The target was Killer protein from Enterobacteriaceae.

Target sequence: MIMNFRHKGLRDLFLLGKTSGVIPTQVKRLRHRLAVIDAACCLADIDMPGYRLHPLSGDRDGIWAISVSGNWRITFEFVNGDAYILDYEDYH

Starting minibinder sequence: VSFFAIPREARRELMRRNPGLRAAYEEFVEVARAAVRGDAPLSPEELEEILREKVDAVERTYREVLQ

The two are predicted to dock like this:
């Protein structure tokens, strides 16, 4: 289950359905990815075709990422079936 | 407001009272699990389309329950 967010626009999309804080063309992909993350019981449940689930390294060790579109990704921590500190960022 | 955004206990109660909503949610979960297992490998594009259909069905059924 998704427990909290760092990114306000992503939080508003997930909790309130507001699209103003995210890229409009990515809204559907974000909703689908958030639904998958929320329903996941383990990290492997997020390893969907096209998500490119991978760990970050260095200063961001312990953080996972999935692709949304282009260089945009959702990042999160995942502990015992719950997702934390969801963020939405342009990777580059 | 999205069905996926409400508290877990509220989702369980709504699904218990609304079999159509439960069925739509279970279909979404089945698609996601099957994609992870690789039982019927889908291209990323095919998966996005099927997930879209299932998520839209959950949200549509949820809105009907709220009415």
């Amino acid at each position: 289950m998704i427990m909290n967010f760092r990114h306000k626009g992503l939080r508003d999309l997930f909790l309130l359905g507001k699209t103003s804080g995210v890229i409009p063309t990515q809204v559907k992909r974000l909703r689908h990815r958030l639904a998958v993350i929320d329903a996941a019981c383990c990290l492997a449940d997020i390893d969907m075709p096209g998500y490119r689930l991978h760990p970050l390294s260095g200063d961001r060790d312990g953080i996972w990422a999935i692709s949304v579109s282009g260089n945009w990704r959702i990042t999160f921590e995942f502990v015992n079936g719950d997702a934390y500190i969801l963020d939405y960022e342009d990777y580059h | 407001v999205s069905f996926f955004a409400i508290p877990r206990e509220a989702r369980r109660e709504l699904m218990r009272r609304n079999p159509g909503l439960r069925a739509a949610y279970e279909e979404f979960v089945e698609v996601a699990r099957a994609a992870v297992r690789g039982d019927a490998p889908l291209s990323p594009e095919e998966l996005e389309e099927i997930l879209r259909e299932k998520v839209d069905a959950v949200e549509r059924t949820y809105r009907e329950v709220l009415q």

Every structure and outcome here was computed by a predictive model, and none was measured in an experiment.

The first design changed the binder's leucine 42 to valine and was predicted to bind worse than the starting sequence. Leu42 sat in a loop and only grazed the target's Pro49. The valine variant could not be placed on the target with confidence, so its contacts offered no explanation. The starting sequence remained the parent sequence, on which the next mutation was made.

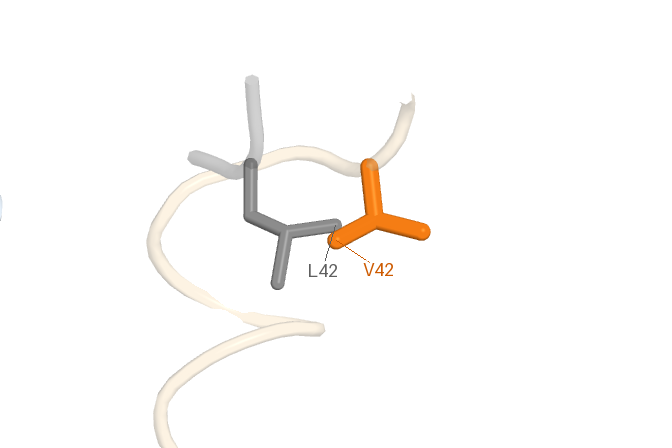
Leucine 42 to valine, with the old side chain in gray and the new one in orange; target residues, blue when shown, were too distant to be drawn. Dashes in these pictures mark polar contacts in a single prediction; some don't hold up in repeat predictions, and the text doesn't count them.

Mutating arginine 52 to glutamate, in the binder's third helix, greatly increased predicted affinity. Arg52 had rested against the target's His32, whereas Glu52 lay against the target's Lys28 and formed a salt bridge with it. This target helix also carries Arg31, so taking a positive charge away from its neighborhood may have relieved repulsion. Glu52 became part of the parent sequence.

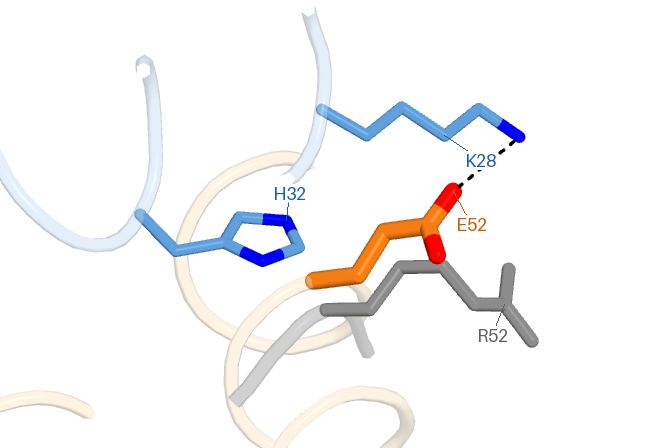
Arginine 52 to glutamate, with the target's Lys28 and His32.

In the second helix, arginine 33 to lysine was predicted to destabilize the complex. Arg33 had donated a hydrogen bond to the backbone of the target's Ala39, and had both packed against the target's Asp45 and paired with its charge. Lys33 made no lasting contact with the target. Lysine keeps the positive charge, but it is shorter and lacks arginine's broad guanidinium group, which probably let one side chain reach both partners. Arg33 was retained.

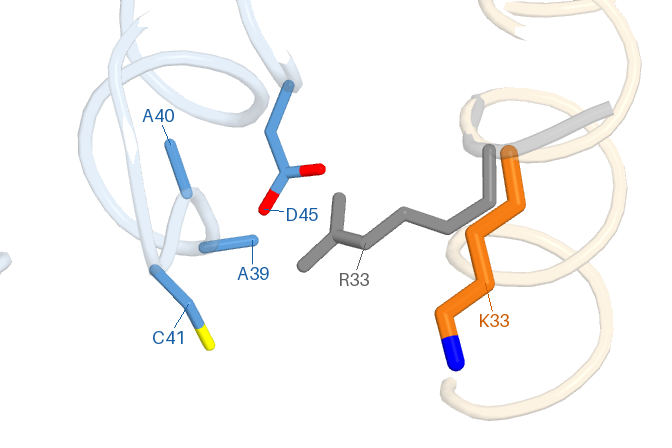
Arginine 33 to lysine, beside the target's Ala39, Ala40, Cys41 and Asp45.

With isoleucine 6 to leucine, in the binder's N-terminal loop, the design was far more likely to bind, by the model. Both side chains merely brushed the target's Met1, and the differences appeared nearby. The binder's Ser2 gained a hydrogen bond to the backbone of the target's Phe14 and settled against the adjacent Leu15, while the binder's Ala5 lost contact with Phe14. Leucine branches farther from the backbone than isoleucine does, which may have let the loop lie differently. Leu6 was carried forward.

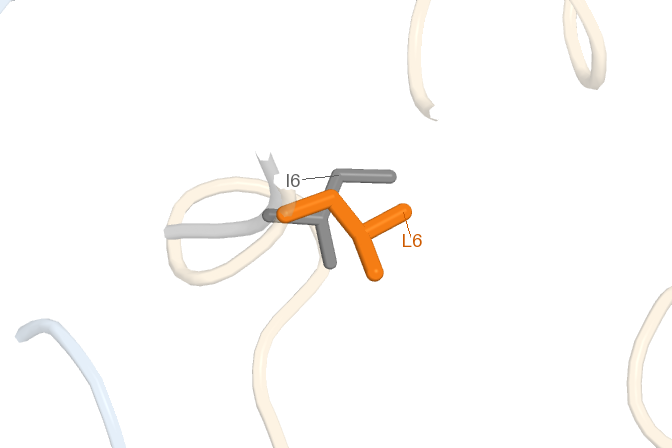
Isoleucine 6 to leucine, with no target residue near enough to be drawn.

Predicted affinity decreased when the next design changed glutamate 59 to aspartate in the third helix. In the parent sequence, Glu59 hardly reached the target's Arg31, while Asp59 formed a salt bridge with it. However, the binder's Ser2 lost its hydrogen bonds to the target's Phe14 and Leu15, along with its packing against Leu15. Those distant losses may have outweighed the new charge pair, a reason to inspect the whole interface after any mutation. Glu59 stayed.

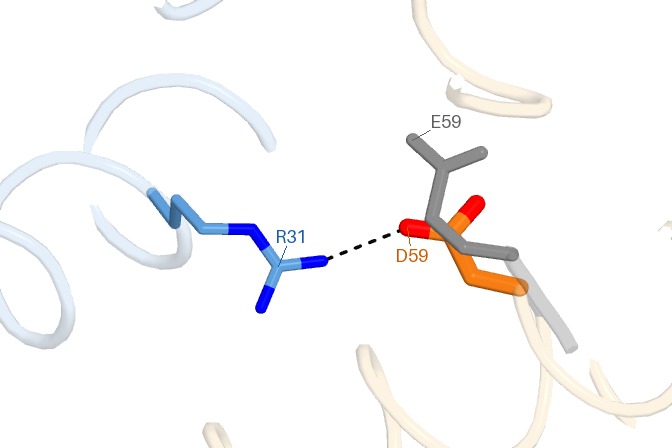
Glutamate 59 to aspartate, with the target's Arg31.

Changing alanine 32 to leucine in the binder's second helix was predicted to be very harmful. Ala32 had sat against the target's Met48, and Leu32 touched the target's Val36 as well. The binder's Phe28, Pro44 and Glu52 picked up contacts with the target's Ala39, Gly50 and His32, respectively, but Ser2 lost its hold on the target's Phe14 and Leu15. Leucine was plausibly too large for the space and shifted the binder, so the added contacts need not have meant a better fit. The mutation was dropped.

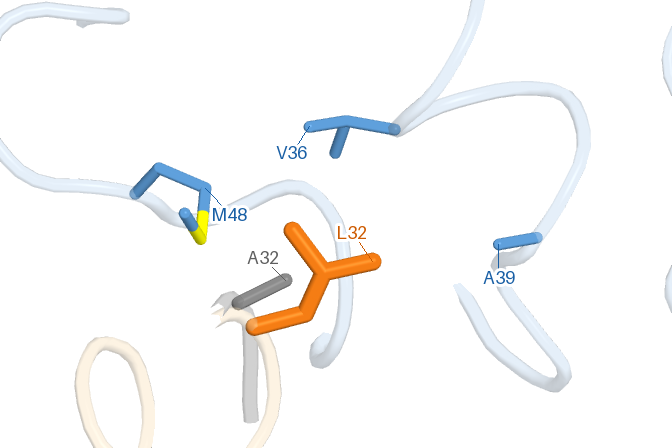
Alanine 32 to leucine, among the target's Val36, Ala39 and Met48.

A design carrying phenylalanine 28 to leucine, also in the second helix, was predicted to bind much worse. The aromatic ring had covered the target's Ala35 and Val36, while leucine only skimmed Ala35. The binder's Arg33 also lost its hydrogen bond to the target's Ala39 and its packing against Asp45, and the binder's Leu51 parted from the target's Met48, although Glu52 gained contact with the target's His32. The smaller side chain seemed unable to fill this hydrophobic patch, and Phe28 was kept.

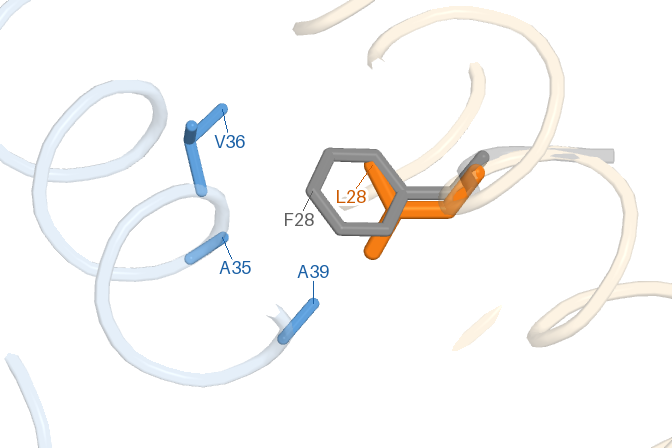
Phenylalanine 28 to leucine, facing the target's Ala35, Val36 and Ala39.

In the third helix, valine 55 to leucine was predicted to stabilize the complex. Val55 had touched only His32 on the target. Leu55 spread across the target's Arg31, His32 and Ala35, and its backbone formed a hydrogen bond with Arg31. The binder's Glu52 took over hydrogen bonding to His32 from Glu48, which also lost a salt bridge to the target's Arg33, and the binder's Leu51 left the target's Met48. Leucine's longer reach probably suited the surface of this target helix. Leu55 joined Leu6 and Glu52 in the parent sequence.

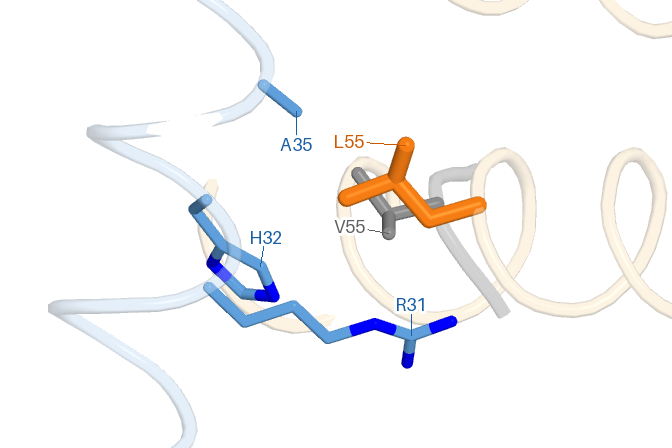
Valine 55 to leucine, with the target's Arg31, His32 and Ala35.

The binder mutation arginine 33 to lysine was then made on this updated parent sequence, and predicted affinity was essentially unchanged. As before, lysine gave up arginine's contacts with the target's Ala39 and Asp45 and formed no stable replacements. The contacts did not explain the different outcome, though Leu55 may have made the interface less dependent on this position. A mutation's effect can vary with the sequence around it. Arg33 remained.

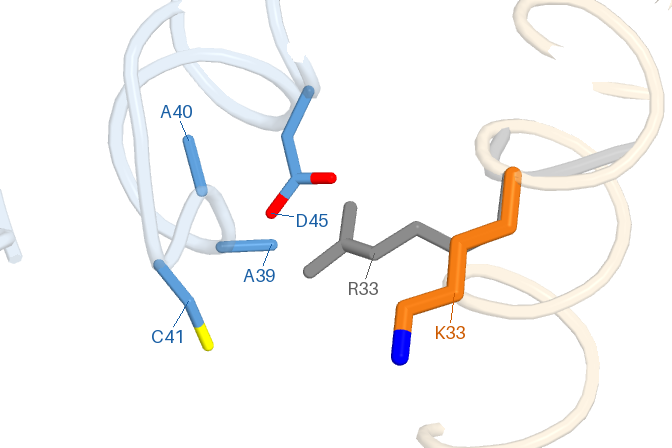
Arginine 33 to lysine, shown with the target's Ala39, Ala40, Cys41 and Asp45.

By the model, alanine 32 to aspartate made the design far less likely to bind. Asp32 touched the target's Val36 in place of Met48, and the binder's Phe28 moved from the target's Val36 to Ala39. A carboxylate pays a large penalty for shedding water among nonpolar side chains, which probably accounted for the result, and the target's nearby Asp45 may have added repulsion. The parent sequence kept Ala32.

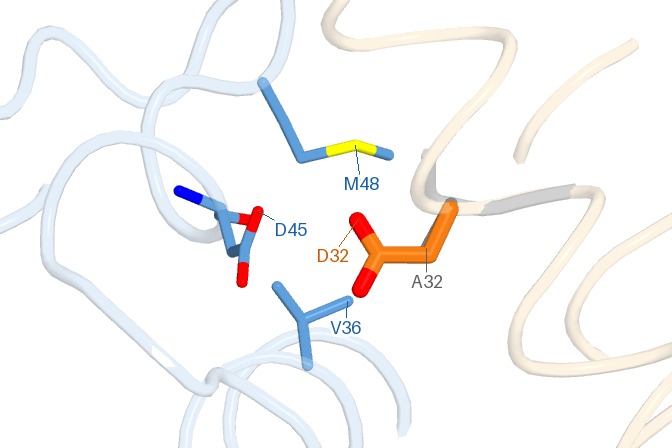
Alanine 32 to aspartate, near the target's Val36, Asp45 and Met48.

Mutating phenylalanine 28 to glycine was predicted to destabilize the complex severely. The model found no reliable binding arrangement, so new contacts could not be assigned. Glycine removed the whole side chain that had lain on the target's Ala35 and Val36, and it also tends to weaken helices. Together with the leucine result, this suggested that the position needed a large hydrophobic surface. The mutation was discarded.

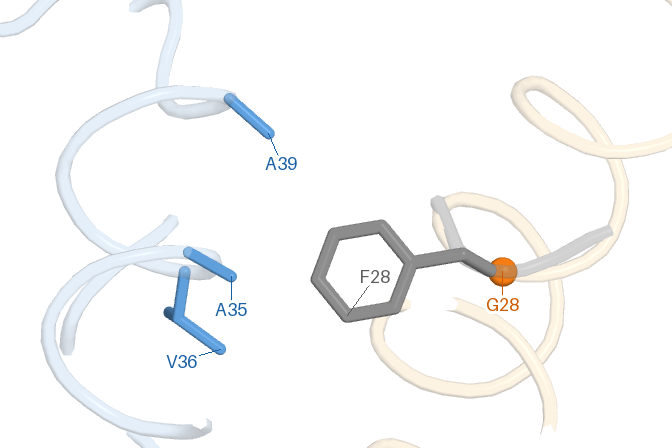
Phenylalanine 28 to glycine, overlaid on the parent's pose, with the target's Ala35, Val36 and Ala39.

At the binder's N-terminus, valine 1 to tyrosine was predicted to make no real difference. Val1 had made only glancing contact with the target's Leu15 and Leu16, whereas Tyr1 packed against Leu16. Chain ends are often mobile, so the cost of holding this one still may have offset the extra packing. Val1 stayed in place.

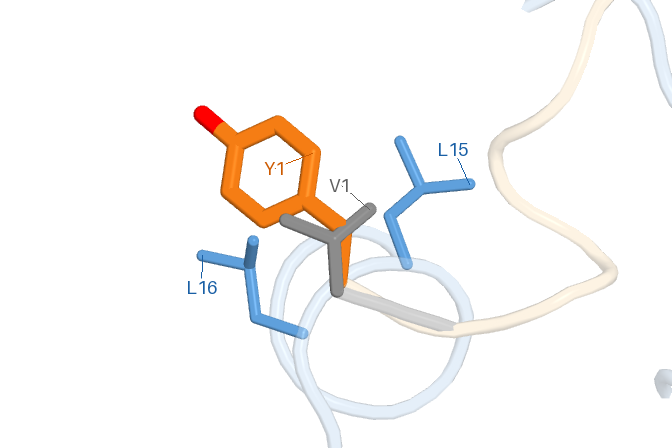
Valine 1 to tyrosine, beside the target's Leu15 and Leu16.

The design with glutamate 52 to aspartate was predicted to bind about as well as the parent sequence. By now, Glu52 lay against the target's Lys28, formed a salt bridge with Arg31 and hydrogen bonded to His32 through both backbone and side chain. Asp52 preserved all of these, adding a salt bridge to Lys28 and packing against His32. Either acid apparently suited this basic patch, and Glu52 was retained.

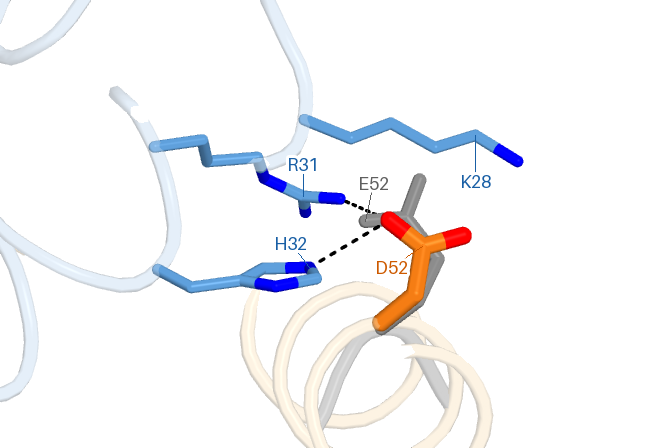
Glutamate 52 to aspartate, with the target's Lys28, Arg31 and His32.

At the same position, glutamate 52 to leucine left predicted affinity about level. Leu52 lay along the target's Lys28, Arg31 and His32 without glutamate's polar bonds. The binder's Glu48 regained its hydrogen bond to His32, while Leu55 lost its contacts with Arg31. Since an uncharged side chain served as well as either acid, the earlier gain here may have owed more to removing arginine than to creating a salt bridge. The parent sequence was unchanged.

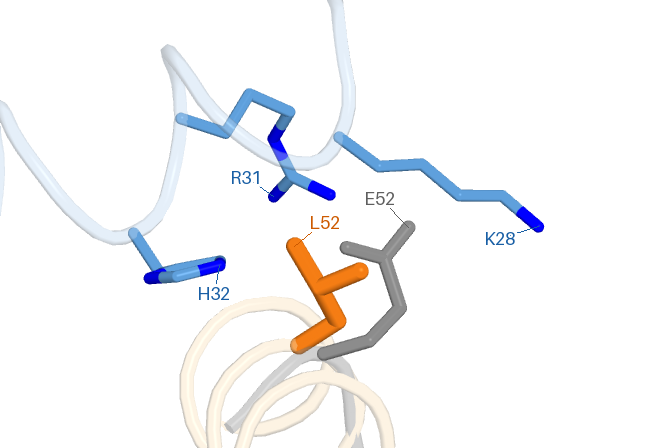
Glutamate 52 to leucine, alongside the target's Lys28, Arg31 and His32.

One turn along the third helix, aspartate 56 to arginine was predicted to be harmless, though not helpful. Asp56 had formed a salt bridge with the target's Arg31, and Arg56 found no consistent partner. The binder's Leu55 also lost its contacts with Arg31, while Ser2 traded packing against the target's Leu15 for a hydrogen bond to its backbone. Unlike arginine at position 52, Arg56 could perhaps turn away from the basic patch into solvent. Asp56 was kept.

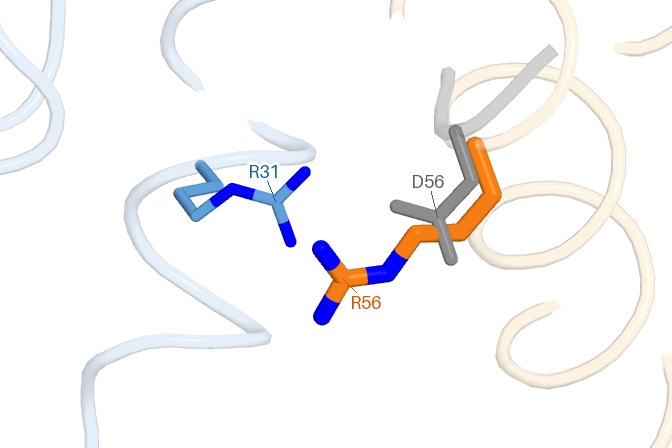
Aspartate 56 to arginine, with the target's Arg31.

Changing arginine 8 to glutamate in the first helix was predicted neither to stabilize nor to destabilize the complex appreciably. Both side chains rested on the target's Met1, but only arginine formed a salt bridge with the target's Asp82. Charge pairs exposed to water often contribute little, which may have been the case here. The mutation was not carried forward.

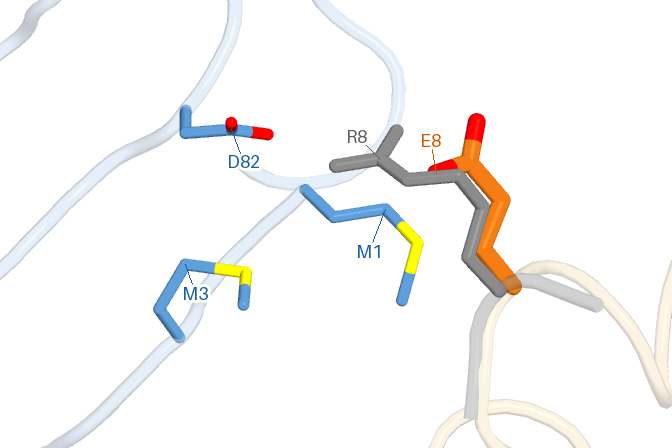
Arginine 8 to glutamate, near the target's Met1, Met3 and Asp82.

With valine 1 to glutamine, the design was about as likely to bind as its parent, by the model. Like valine, glutamine scarcely met the target's Leu15 and Leu16. Aliphatic, aromatic and polar residues had now fared alike here, suggesting that the binder's first side chain mattered little. Val1 remained.

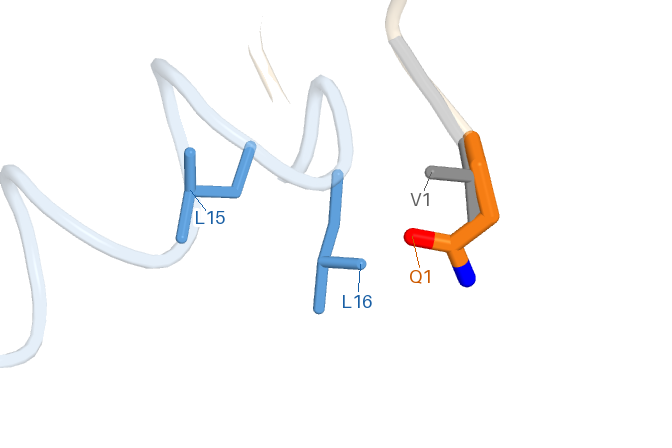
Valine 1 to glutamine, with the target's Leu15 and Leu16.

In the second helix, alanine 32 to valine was predicted to be neutral. Val32 kept the contact with the target's Met48 and added one with the target's Val36, while the binder's own Val36 lost contact with the target's Asp45. The site appeared to accept a modestly larger nonpolar residue, although it had not accommodated aspartate's charge or, in an earlier parent sequence, leucine's bulk. Ala32 stayed.

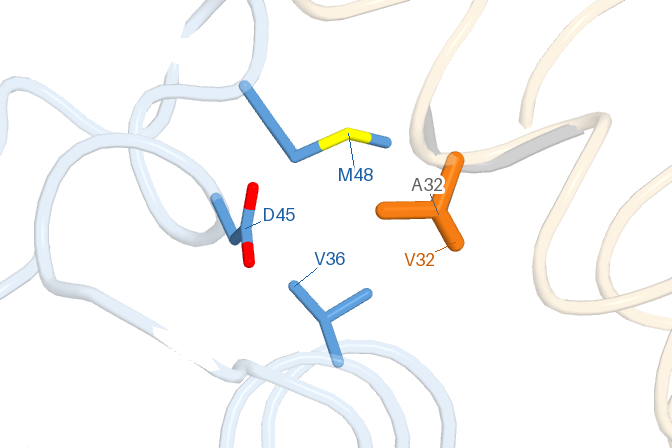
Alanine 32 to valine, among the target's Val36, Asp45 and Met48.

Mutating leucine 51 to isoleucine in the third helix had little effect on predicted affinity. Both residues packed against the target's His32. They are equal in size and similarly hydrophobic, and this contact seemed insensitive to where the side chain branched. Leu51 was retained.

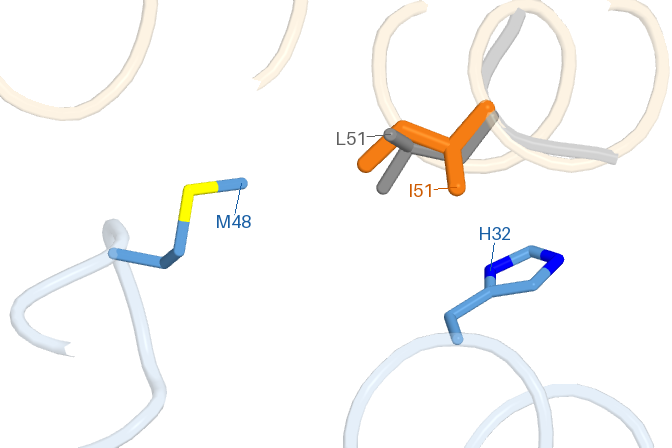
Leucine 51 to isoleucine, with the target's His32 and Met48.

The best design overall combined isoleucine 6 to leucine, arginine 52 to glutamate and valine 55 to leucine. It was predicted to bind far better than the starting sequence, and its interface was modelled with confidence.

Final sequence: VSFFALPREARRELMRRNPGLRAAYEEFVEVARAAVRGDAPLSPEELEEILEEKLDAVERTYREVLQ

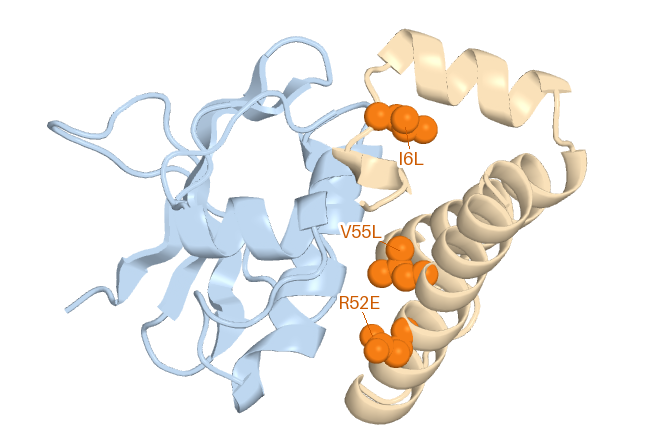
The whole final complex, with the target in pale blue, the binder in pale orange and the mutated side chains Leu6, Glu52 and Leu55 as orange spheres.

Against this target, the predictions favored a closely fitted hydrophobic center on the binder's second helix. Position 28 did best with a large aromatic side chain over the target's Ala35 and Val36, and position 32 with a small nonpolar one, alanine or valine, against the target's Met48. Beside them, arginine was the safer choice at position 33, where it reached the target's Ala39 and Asp45, although lysine was tolerated once Leu55 was present.

Along the target's Lys28, Arg31 and His32, the predictions favored leucine over valine at binder position 55, and glutamate, aspartate or leucine at position 52. They also preferred leucine at position 6, which came with Ser2 lying against the target's Phe14 and Leu15. Binder positions 1, 8, 51 and 56 accepted the mutations tried, even charge reversals at 8 and 56. By the model, the things to avoid were shrinking Phe28, placing bulk or a negative charge at position 32, keeping arginine at position 52, and shortening Leu42 to valine or Glu59 to aspartate.